Interviewer: The target is molybdopterin-guanine dinucleotide biosynthesis protein A from Nisaea, with this sequence: MTAIAALLLVSASLPASASSRHAGYYYPDTVSEEQYVSKAQKIPQATRESRLAFVSGVAKSVSERPYPPQRAMFAKGGDAEKLIIVSLYDDHMTTLAQARAVLALMTNVARTTKILRELQVESLFNFLDFCKMLGFTELTISDGRTYAHRFVIE

The starting minibinder is: MSEEKKERKRKRRFVKKLLKKGVPLSLLELAFIIQYVEYTAKQFGEETDEDTKEVLKLAKKRFYNQ

The predicted pose of the binder on its target:
Amino acid sequence: MTAIAALLLVSASLPASASSRHAGYYYPDTVSEEQYVSKAQKIPQATRESRLAFVSGVAKSVSERPYPPQRAMFAKGGDAEKLIIVSLYDDHMTTLAQARAVLALMTNVARTTKILRELQVESLFNFLDFCKMLGFTELTISDGRTYAHRFVIE
Amino acid sequence: MSEEKKERKRKRRFVKKLLKKGVPLSLLELAFIIQYVEYTAKQFGEETDEDTKEVLKLAKKRFYNQ
């Protein structure tokens, strides 16, 4: 009995840098925001369930990787309309340029799908446009510590 | 017919084929298909083209049904 409890206590937590990604549910108040007027239209069939399915699909895809996830993605709001991306491992994000770099990465990932490449129209829509299509009204990008930037999507 | 119009028709036929074959497509891919076809059809006055109508019908149905 006692030896088992002592053994569990010896299983020390992961290093702070590896574990701080569980604070991916935490992000600070935004330090800045900007408006983005999308050329895309919301798909009329996009519902709260569609947005949650998208986020769950991303989470599943990331969990199947052999490496720890670098970012968490989740939705908030009564209609799941507020998308949040939080850096979990590398928290060098302290500037707008670094937040925009995350947006550019997400744009590149969205554009590398087989269908977009086959259609040869990768540059037509960026990640904020895809967010608009799914019915998200904002995207917040954060380091999960001291910095957060919001894109308000119209 | 212009080269650009030929490409739009080719792309719509390609997408129609994928949808009819039941190729698995994510919500993001379906959203893009709907958006691309609607956007380009409106831009070029092609809303009544048969491939345009059929692609949108199939893609919207699959998007809704997940």

Designer: Every structure and binding outcome here is a computational prediction, not a measurement.

Interviewer: The first trial is L27P. Leu27, in the binder's second helix, rests against the target's Ser50 and Ala53. Does the mutation make a worse binder?

Designer: Yes, it is predicted to bind worse. Pro27 has no stable contact, and the binder's Glu29 and Lose contact is not confined to that site: the binder also lets go of the target's Thr113, and its Lys60 leaves the target's Gln45. Proline probably offers less packing surface and may disturb the helix.

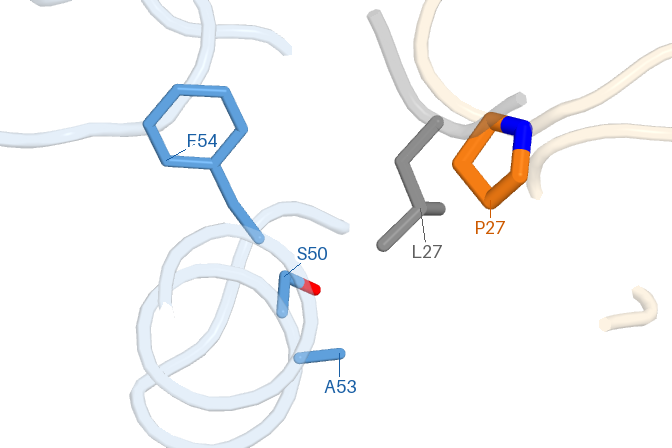
L27P, with the old side chain in gray, the new one in orange, and target Ser50, Ala53 and Phe54 in blue. In every panel, a dashed line is a polar contact in that particular model; only those that persist from model to model count as bonds in the text.

Interviewer: In the same helix, Gln35 touches the target's Ala40, Gln41, Phe125 and Met133, and hydrogen-bonds to the Gln41 backbone. Does Q35I hold on as well?

Designer: No, its predicted hold is far weaker, and no reliable binding arrangement emerges. Isoleucine's side chain cannot form that hydrogen bond, which may be an important anchor.

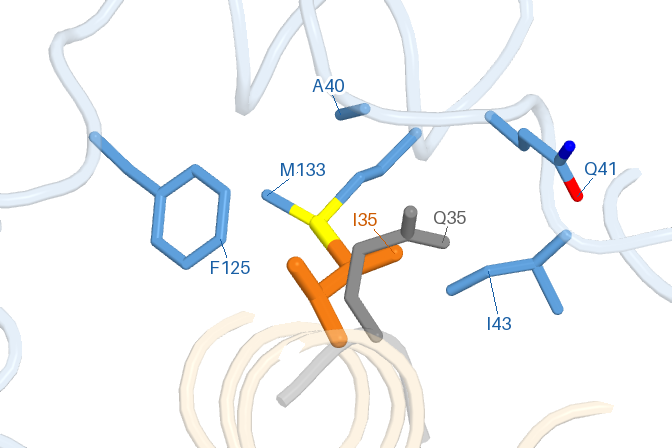
Q35I beside target Ala40, Gln41, Phe125 and Met133.

Interviewer: Would Q35D, replacing the same glutamine, bind better or worse than the incumbent, our best design so far?

Designer: Worse, according to the prediction, and its placement is uncertain. A negative charge may be costly beside the target's nonpolar Phe125 and Met133.

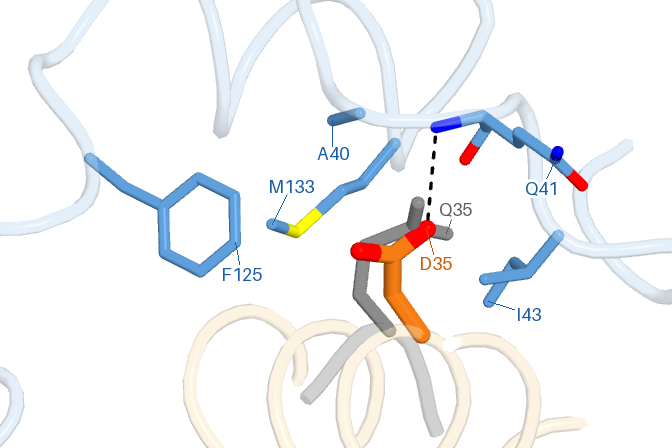
Q35D with target Gln41, Phe125 and Met133.

Interviewer: Suppose the incumbent acquires L27F, replacing the leucine against target Ser50 and Ala53. Which way does binding move?

Designer: Downward, the prediction says. Phe27 keeps both partners, but contacts shift elsewhere: the binder's Phe32 trades target Leu119 for Met133, its Ala31 reaches target Phe130, and its Lys11 hydrogen-bonds to target Gln120. The larger ring may nudge the binder into a poorer fit.

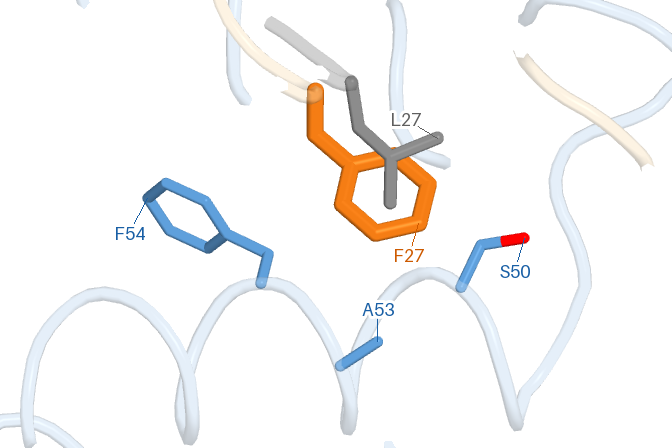
L27F beside target Ser50, Ala53 and Phe54.

Interviewer: Choose a label for L27R, at that same leucine: beneficial, detrimental or neutral.

Designer: Strongly detrimental to predicted binding, with no dependable docking position. A long, charged side chain probably suits this patch of target helix poorly. Leu27 stays.

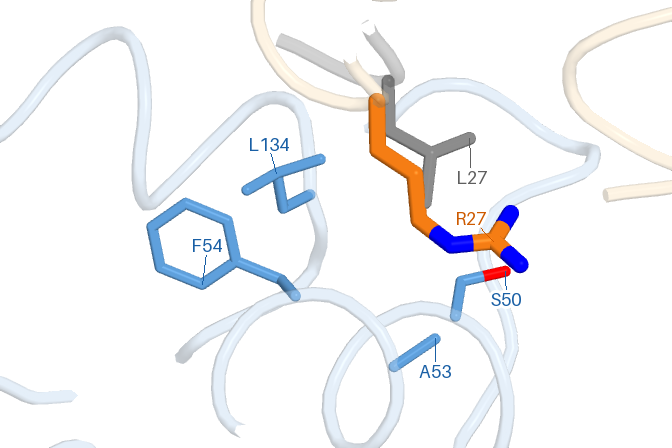
L27R with target Ser50, Ala53, Phe54 and Leu134.

Interviewer: Tyr64, in the binder's third helix, lies against the target's Gln45. Is the binder worse after Y64K?

Designer: No, it is predicted to bind better, and this becomes the incumbent. Lys64 makes no persistent target contact in this trial, so the contacts don't explain the gain.

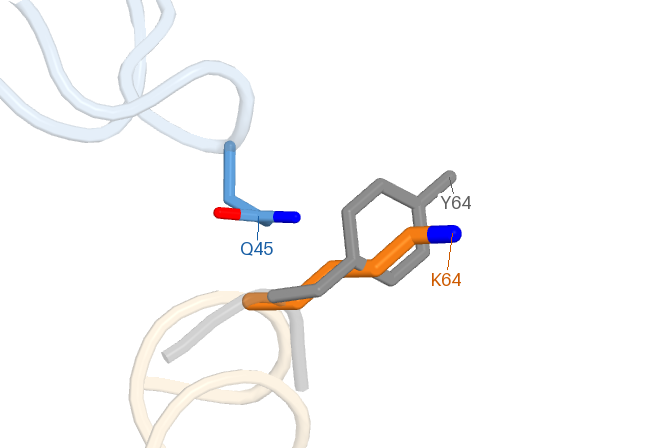
Y64K beside target Gln45.

Interviewer: With Lys64 carried forward, Q35N shortens the binder glutamine that bonds to the target's Gln41 backbone. Does it hold on as well as before?

Designer: Yes, and the modelled hold is even better, so Q35N is kept. Asn35 retains the hydrogen bond and touches target Ala40, Phe125 and Met133, while the binder's Tyr39 now reaches target Lys39 and Leu124. The shorter amide may let the helix settle closer.

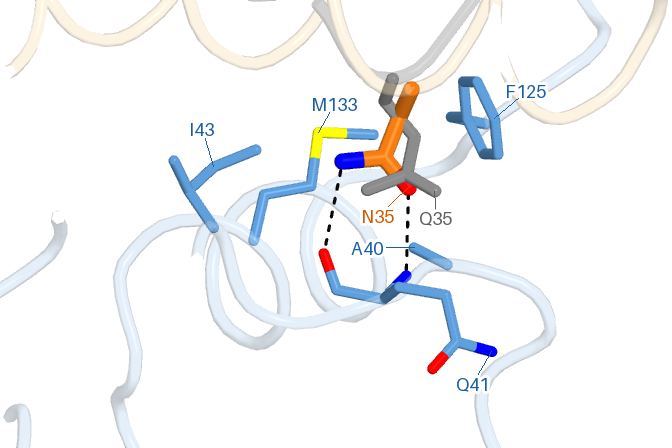
Q35N among target Ala40, Gln41, Phe125 and Met133.

Interviewer: N35I replaces that hydrogen-bonding asparagine. Better or worse than the incumbent?

Designer: Far worse, as computed. Ile35 touches target Ile43, Phe125 and Met133, but the hydrogen bond is gone. The binder's Ala31 also loses target Met133, and its Tyr39 loses target Lys39. Nonpolar packing apparently cannot replace the polar anchor.

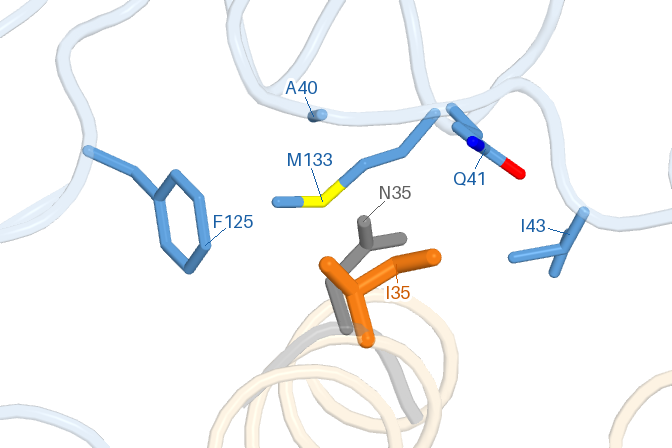
N35I with target Gln41, Ile43, Phe125 and Met133.

Interviewer: Leu28, in the binder's second helix, meets the target's Phe130. Where would L28K take binding?

Designer: Sharply downward in the prediction, which finds no convincing complex. The likely problem is that lysine brings a charge onto a hydrophobic surface, giving up water without finding a compensating partner.

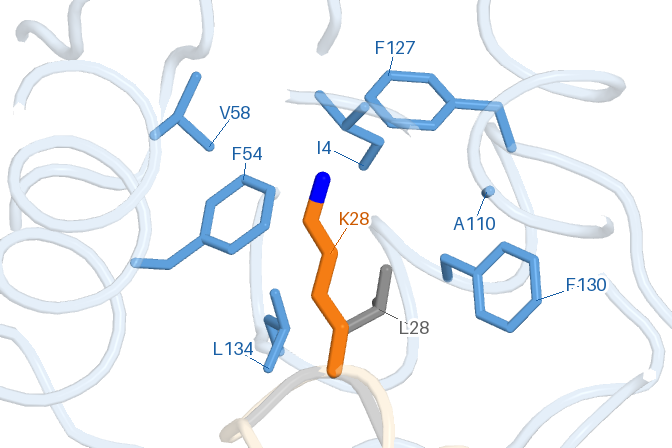
L28K overlaid on the earlier design's pose, with target Phe54, Phe127, Phe130 and Leu134.

Interviewer: N35T puts a hydroxyl in place of the binder amide that bonds to target Gln41. Beneficial, detrimental or neutral?

Designer: Detrimental, as modelled. Thr35 still touches target Ala40, Phe125 and Met133 but makes no bond to the Gln41 backbone. The binder's Tyr39 loses target Leu124, although its Leu27 gains target Ala53. Being small and polar seems insufficient without the amide's reach and geometry.

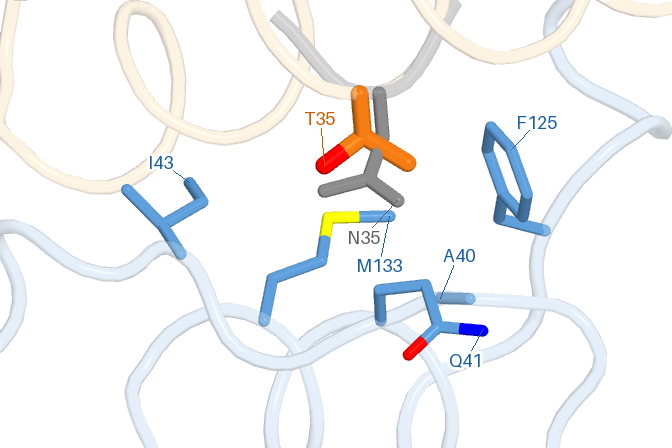
N35T beside target Ala40, Gln41, Phe125 and Met133.

Interviewer: Lys11, in the binder's first helix, lies along the target's Leu119 and hydrogen-bonds to its backbone. Does K11M make a worse binder?

Designer: Yes, it is expected to bind worse. Met11 preserves the packing but not the hydrogen bond. This suggests that lysine's charged tip contributes something its carbon chain alone cannot.

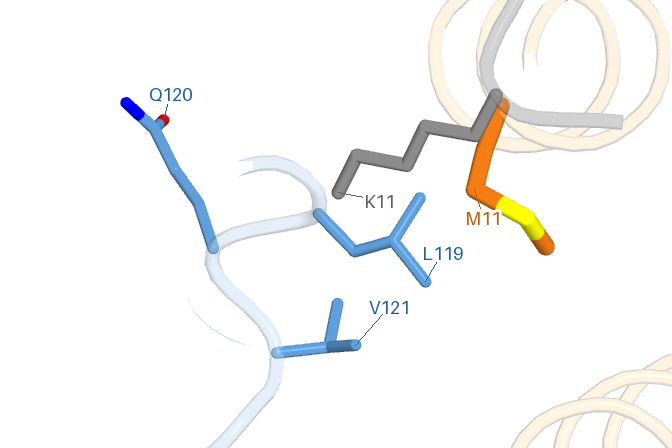
K11M with target Leu119, Gln120 and Val121.

Interviewer: The binder's Asn35 sits against target Ala40, Phe125 and Met133 while bonding to Gln41. Does N35D, nearly identical in shape, hold on as well?

Designer: No, predicted binding is far weaker. Asp35 still bonds to the Gln41 backbone, but of those packing partners only Met133 remains, and several neighbouring contacts shift. The hydrogen bond alone is evidently not enough. As with Q35D, the cost of partly burying a charge is a plausible cause.

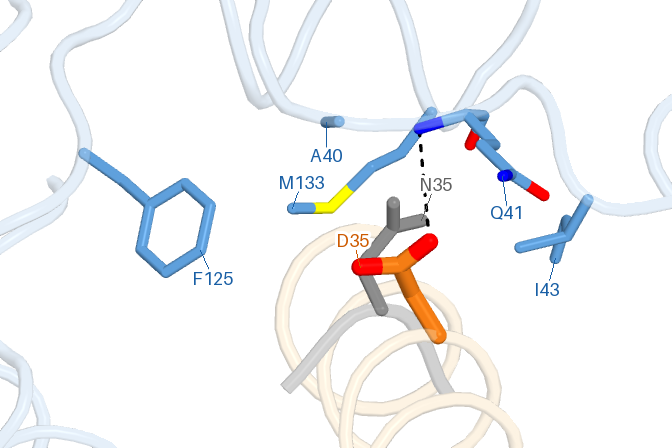
N35D among target Ala40, Gln41, Phe125 and Met133.

Interviewer: Ile33, in the binder's second helix, contacts the target's Ile115. Would I33T bind better or worse?

Designer: Far worse by prediction, with no trustworthy placement on the target. Threonine keeps the branched shape but is smaller and more polar, so it probably covers Ile115 poorly. It might also weaken the binder's own core.

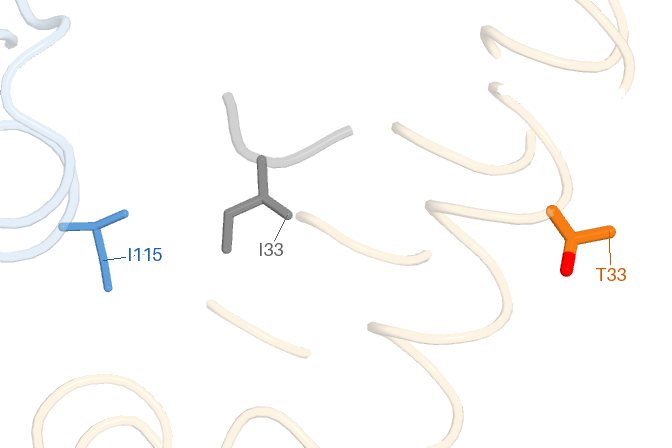
I33T overlaid on the earlier design's pose, beside target Ile115.

Interviewer: One helical turn away, the binder's Glu29 also touches target Ile115. If the incumbent acquires E29F, which way does binding go?

Designer: Computed binding falls steeply, and the pose is too uncertain to read contacts from. The rigid ring may not fit where flexible glutamate does. A hydrophobic neighbour on the target doesn't guarantee room for an aromatic side chain.

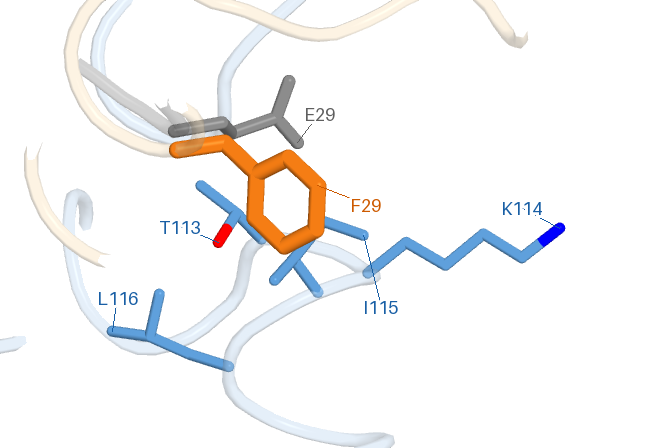
E29F overlaid on the earlier design's pose, with target Thr113, Lys114, Ile115 and Leu116.

Interviewer: Phe32, in the binder's second helix, touches target Leu116, Leu119, Val121, Phe125 and Phe130. How would you label F32V?

Designer: Beneficial in the prediction, so it joins Y64K and Q35N in the incumbent. Val32 contacts target Leu116, Phe130 and Met133, and the binder's Tyr36 takes over target Leu119. The ring may have been crowding this hydrophobic patch, with valine allowing its neighbours a better fit.

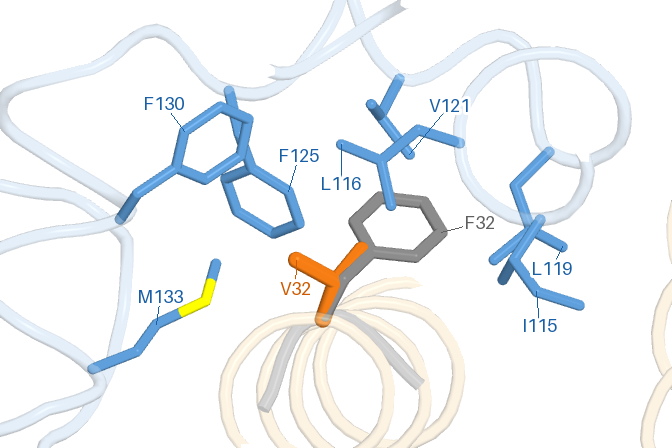
F32V among target Leu116, Leu119, Phe125, Phe130 and Met133.

Interviewer: Next door, the binder's Ala31 rests against target Ile43 and Met133. Is the binder worse after A31Q?

Designer: Yes, predicted binding is worse. Gln31 hydrogen-bonds to the target's Phe130 backbone and touches Met133 and Leu134, but loses Ile43. The binder's Leu28 also gains target Ala110. These additions probably don't repay the cost of fitting a larger polar group into a tight space.

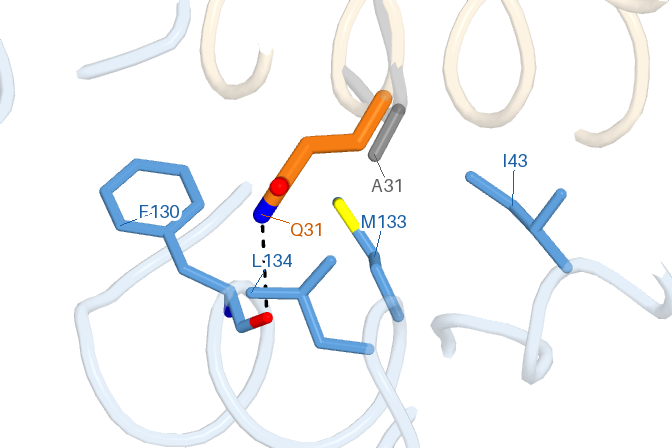
A31Q with target Ile43, Phe130, Met133 and Leu134.

Interviewer: Farther along that binder helix, Tyr39 lies against target Lys39 and Leu124. Does Y39V hold on as well as before?

Designer: No, it is modelled as holding less well. Val39 has no lasting contact with the target, presumably because it is too short to span the gap.

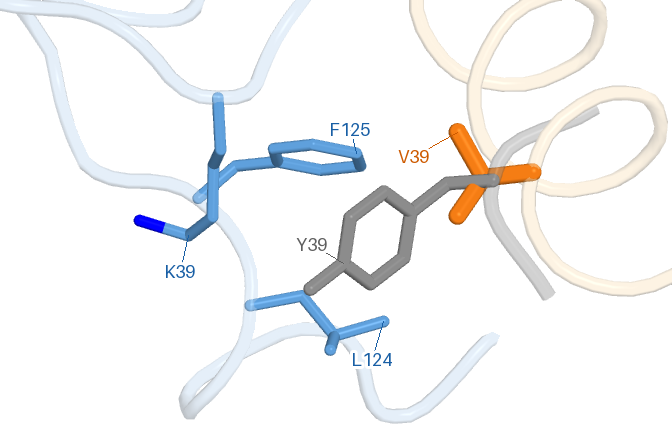
Y39V beside target Lys39, Leu124 and Phe125.

Interviewer: And would Y39Q, replacing the same tyrosine, bind better or worse?

Designer: Neither; the prediction is about the same. Gln39 hydrogen-bonds to the backbone of target Lys39 and touches target Phe125, which seems to compensate for losing the ring's packing. The incumbent keeps Tyr39.

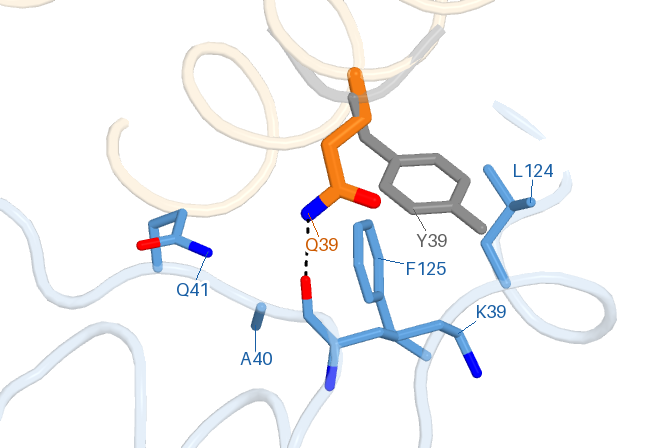
Y39Q with target Lys39, Leu124 and Phe125.

Interviewer: Phe14, in the binder's first helix, contacts target Ile115 and Glu118. Where would F14I move binding?

Designer: Probably nowhere; predicted binding stays about flat. Ile14 only grazes Glu118, so the ring's contacts appear to contribute little. With no gain, Phe14 stays.

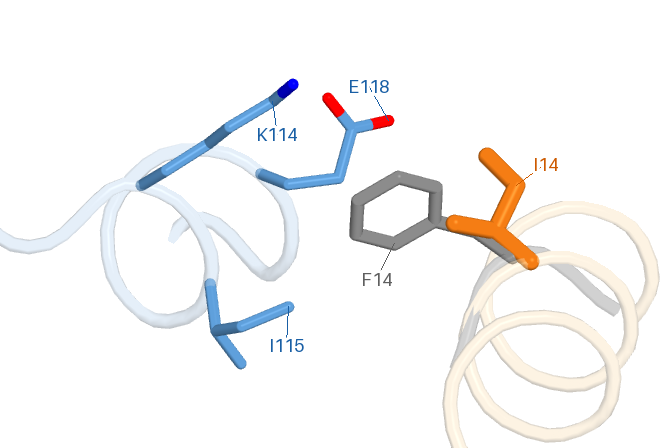
F14I beside target Lys114, Ile115 and Glu118.

Interviewer: Which design comes out best overall?

Designer: The one carrying F32V+Q35N+Y64K. It is predicted to bind far better than the start, with a confidently modelled interface. Its sequence is: MSEEKKERKRKRRFVKKLLKKGVPLSLLELAVIINYVEYTAKQFGEETDEDTKEVLKLAKKRFKNQ

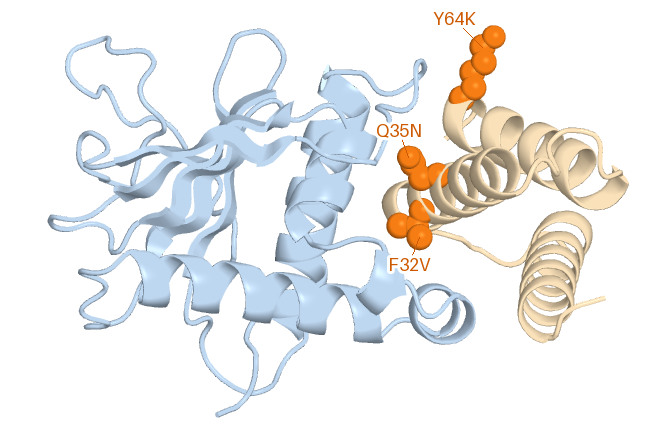
The whole final complex, with the target in pale blue, the binder in pale orange, and the side chains changed by F32V+Q35N+Y64K as orange spheres.

Interviewer: What does this target want from a binder?

Designer: The predictions favor a second helix that lays closely fitting nonpolar side chains against the target's helices. That means binder Leu27 by target Ser50, Leu28 on target Phe130 and Leu134, and Ile33 on target Ile115. Near target Met133, smaller binder residues do better: alanine over glutamine at position 31, and valine over phenylalanine at 32.

They also favor hydrogen bonds to the target's backbone, from binder Lys11 to Leu119 and from a neutral amide at binder position 35, preferably asparagine, to the loop residue Gln41. Binder position 39 seems to need reach, which tyrosine or glutamine supplies. Position 14 tolerates isoleucine, and position 64 prefers lysine to tyrosine for unclear reasons, though Lys64 does touch target Gln45 in the final model.

On the binder, the predictions argue against proline, phenylalanine or arginine at 27, lysine at 28, phenylalanine at 29, threonine at 33, and aspartate, isoleucine or threonine at 35. Fit appears to matter more than added bulk or added contacts.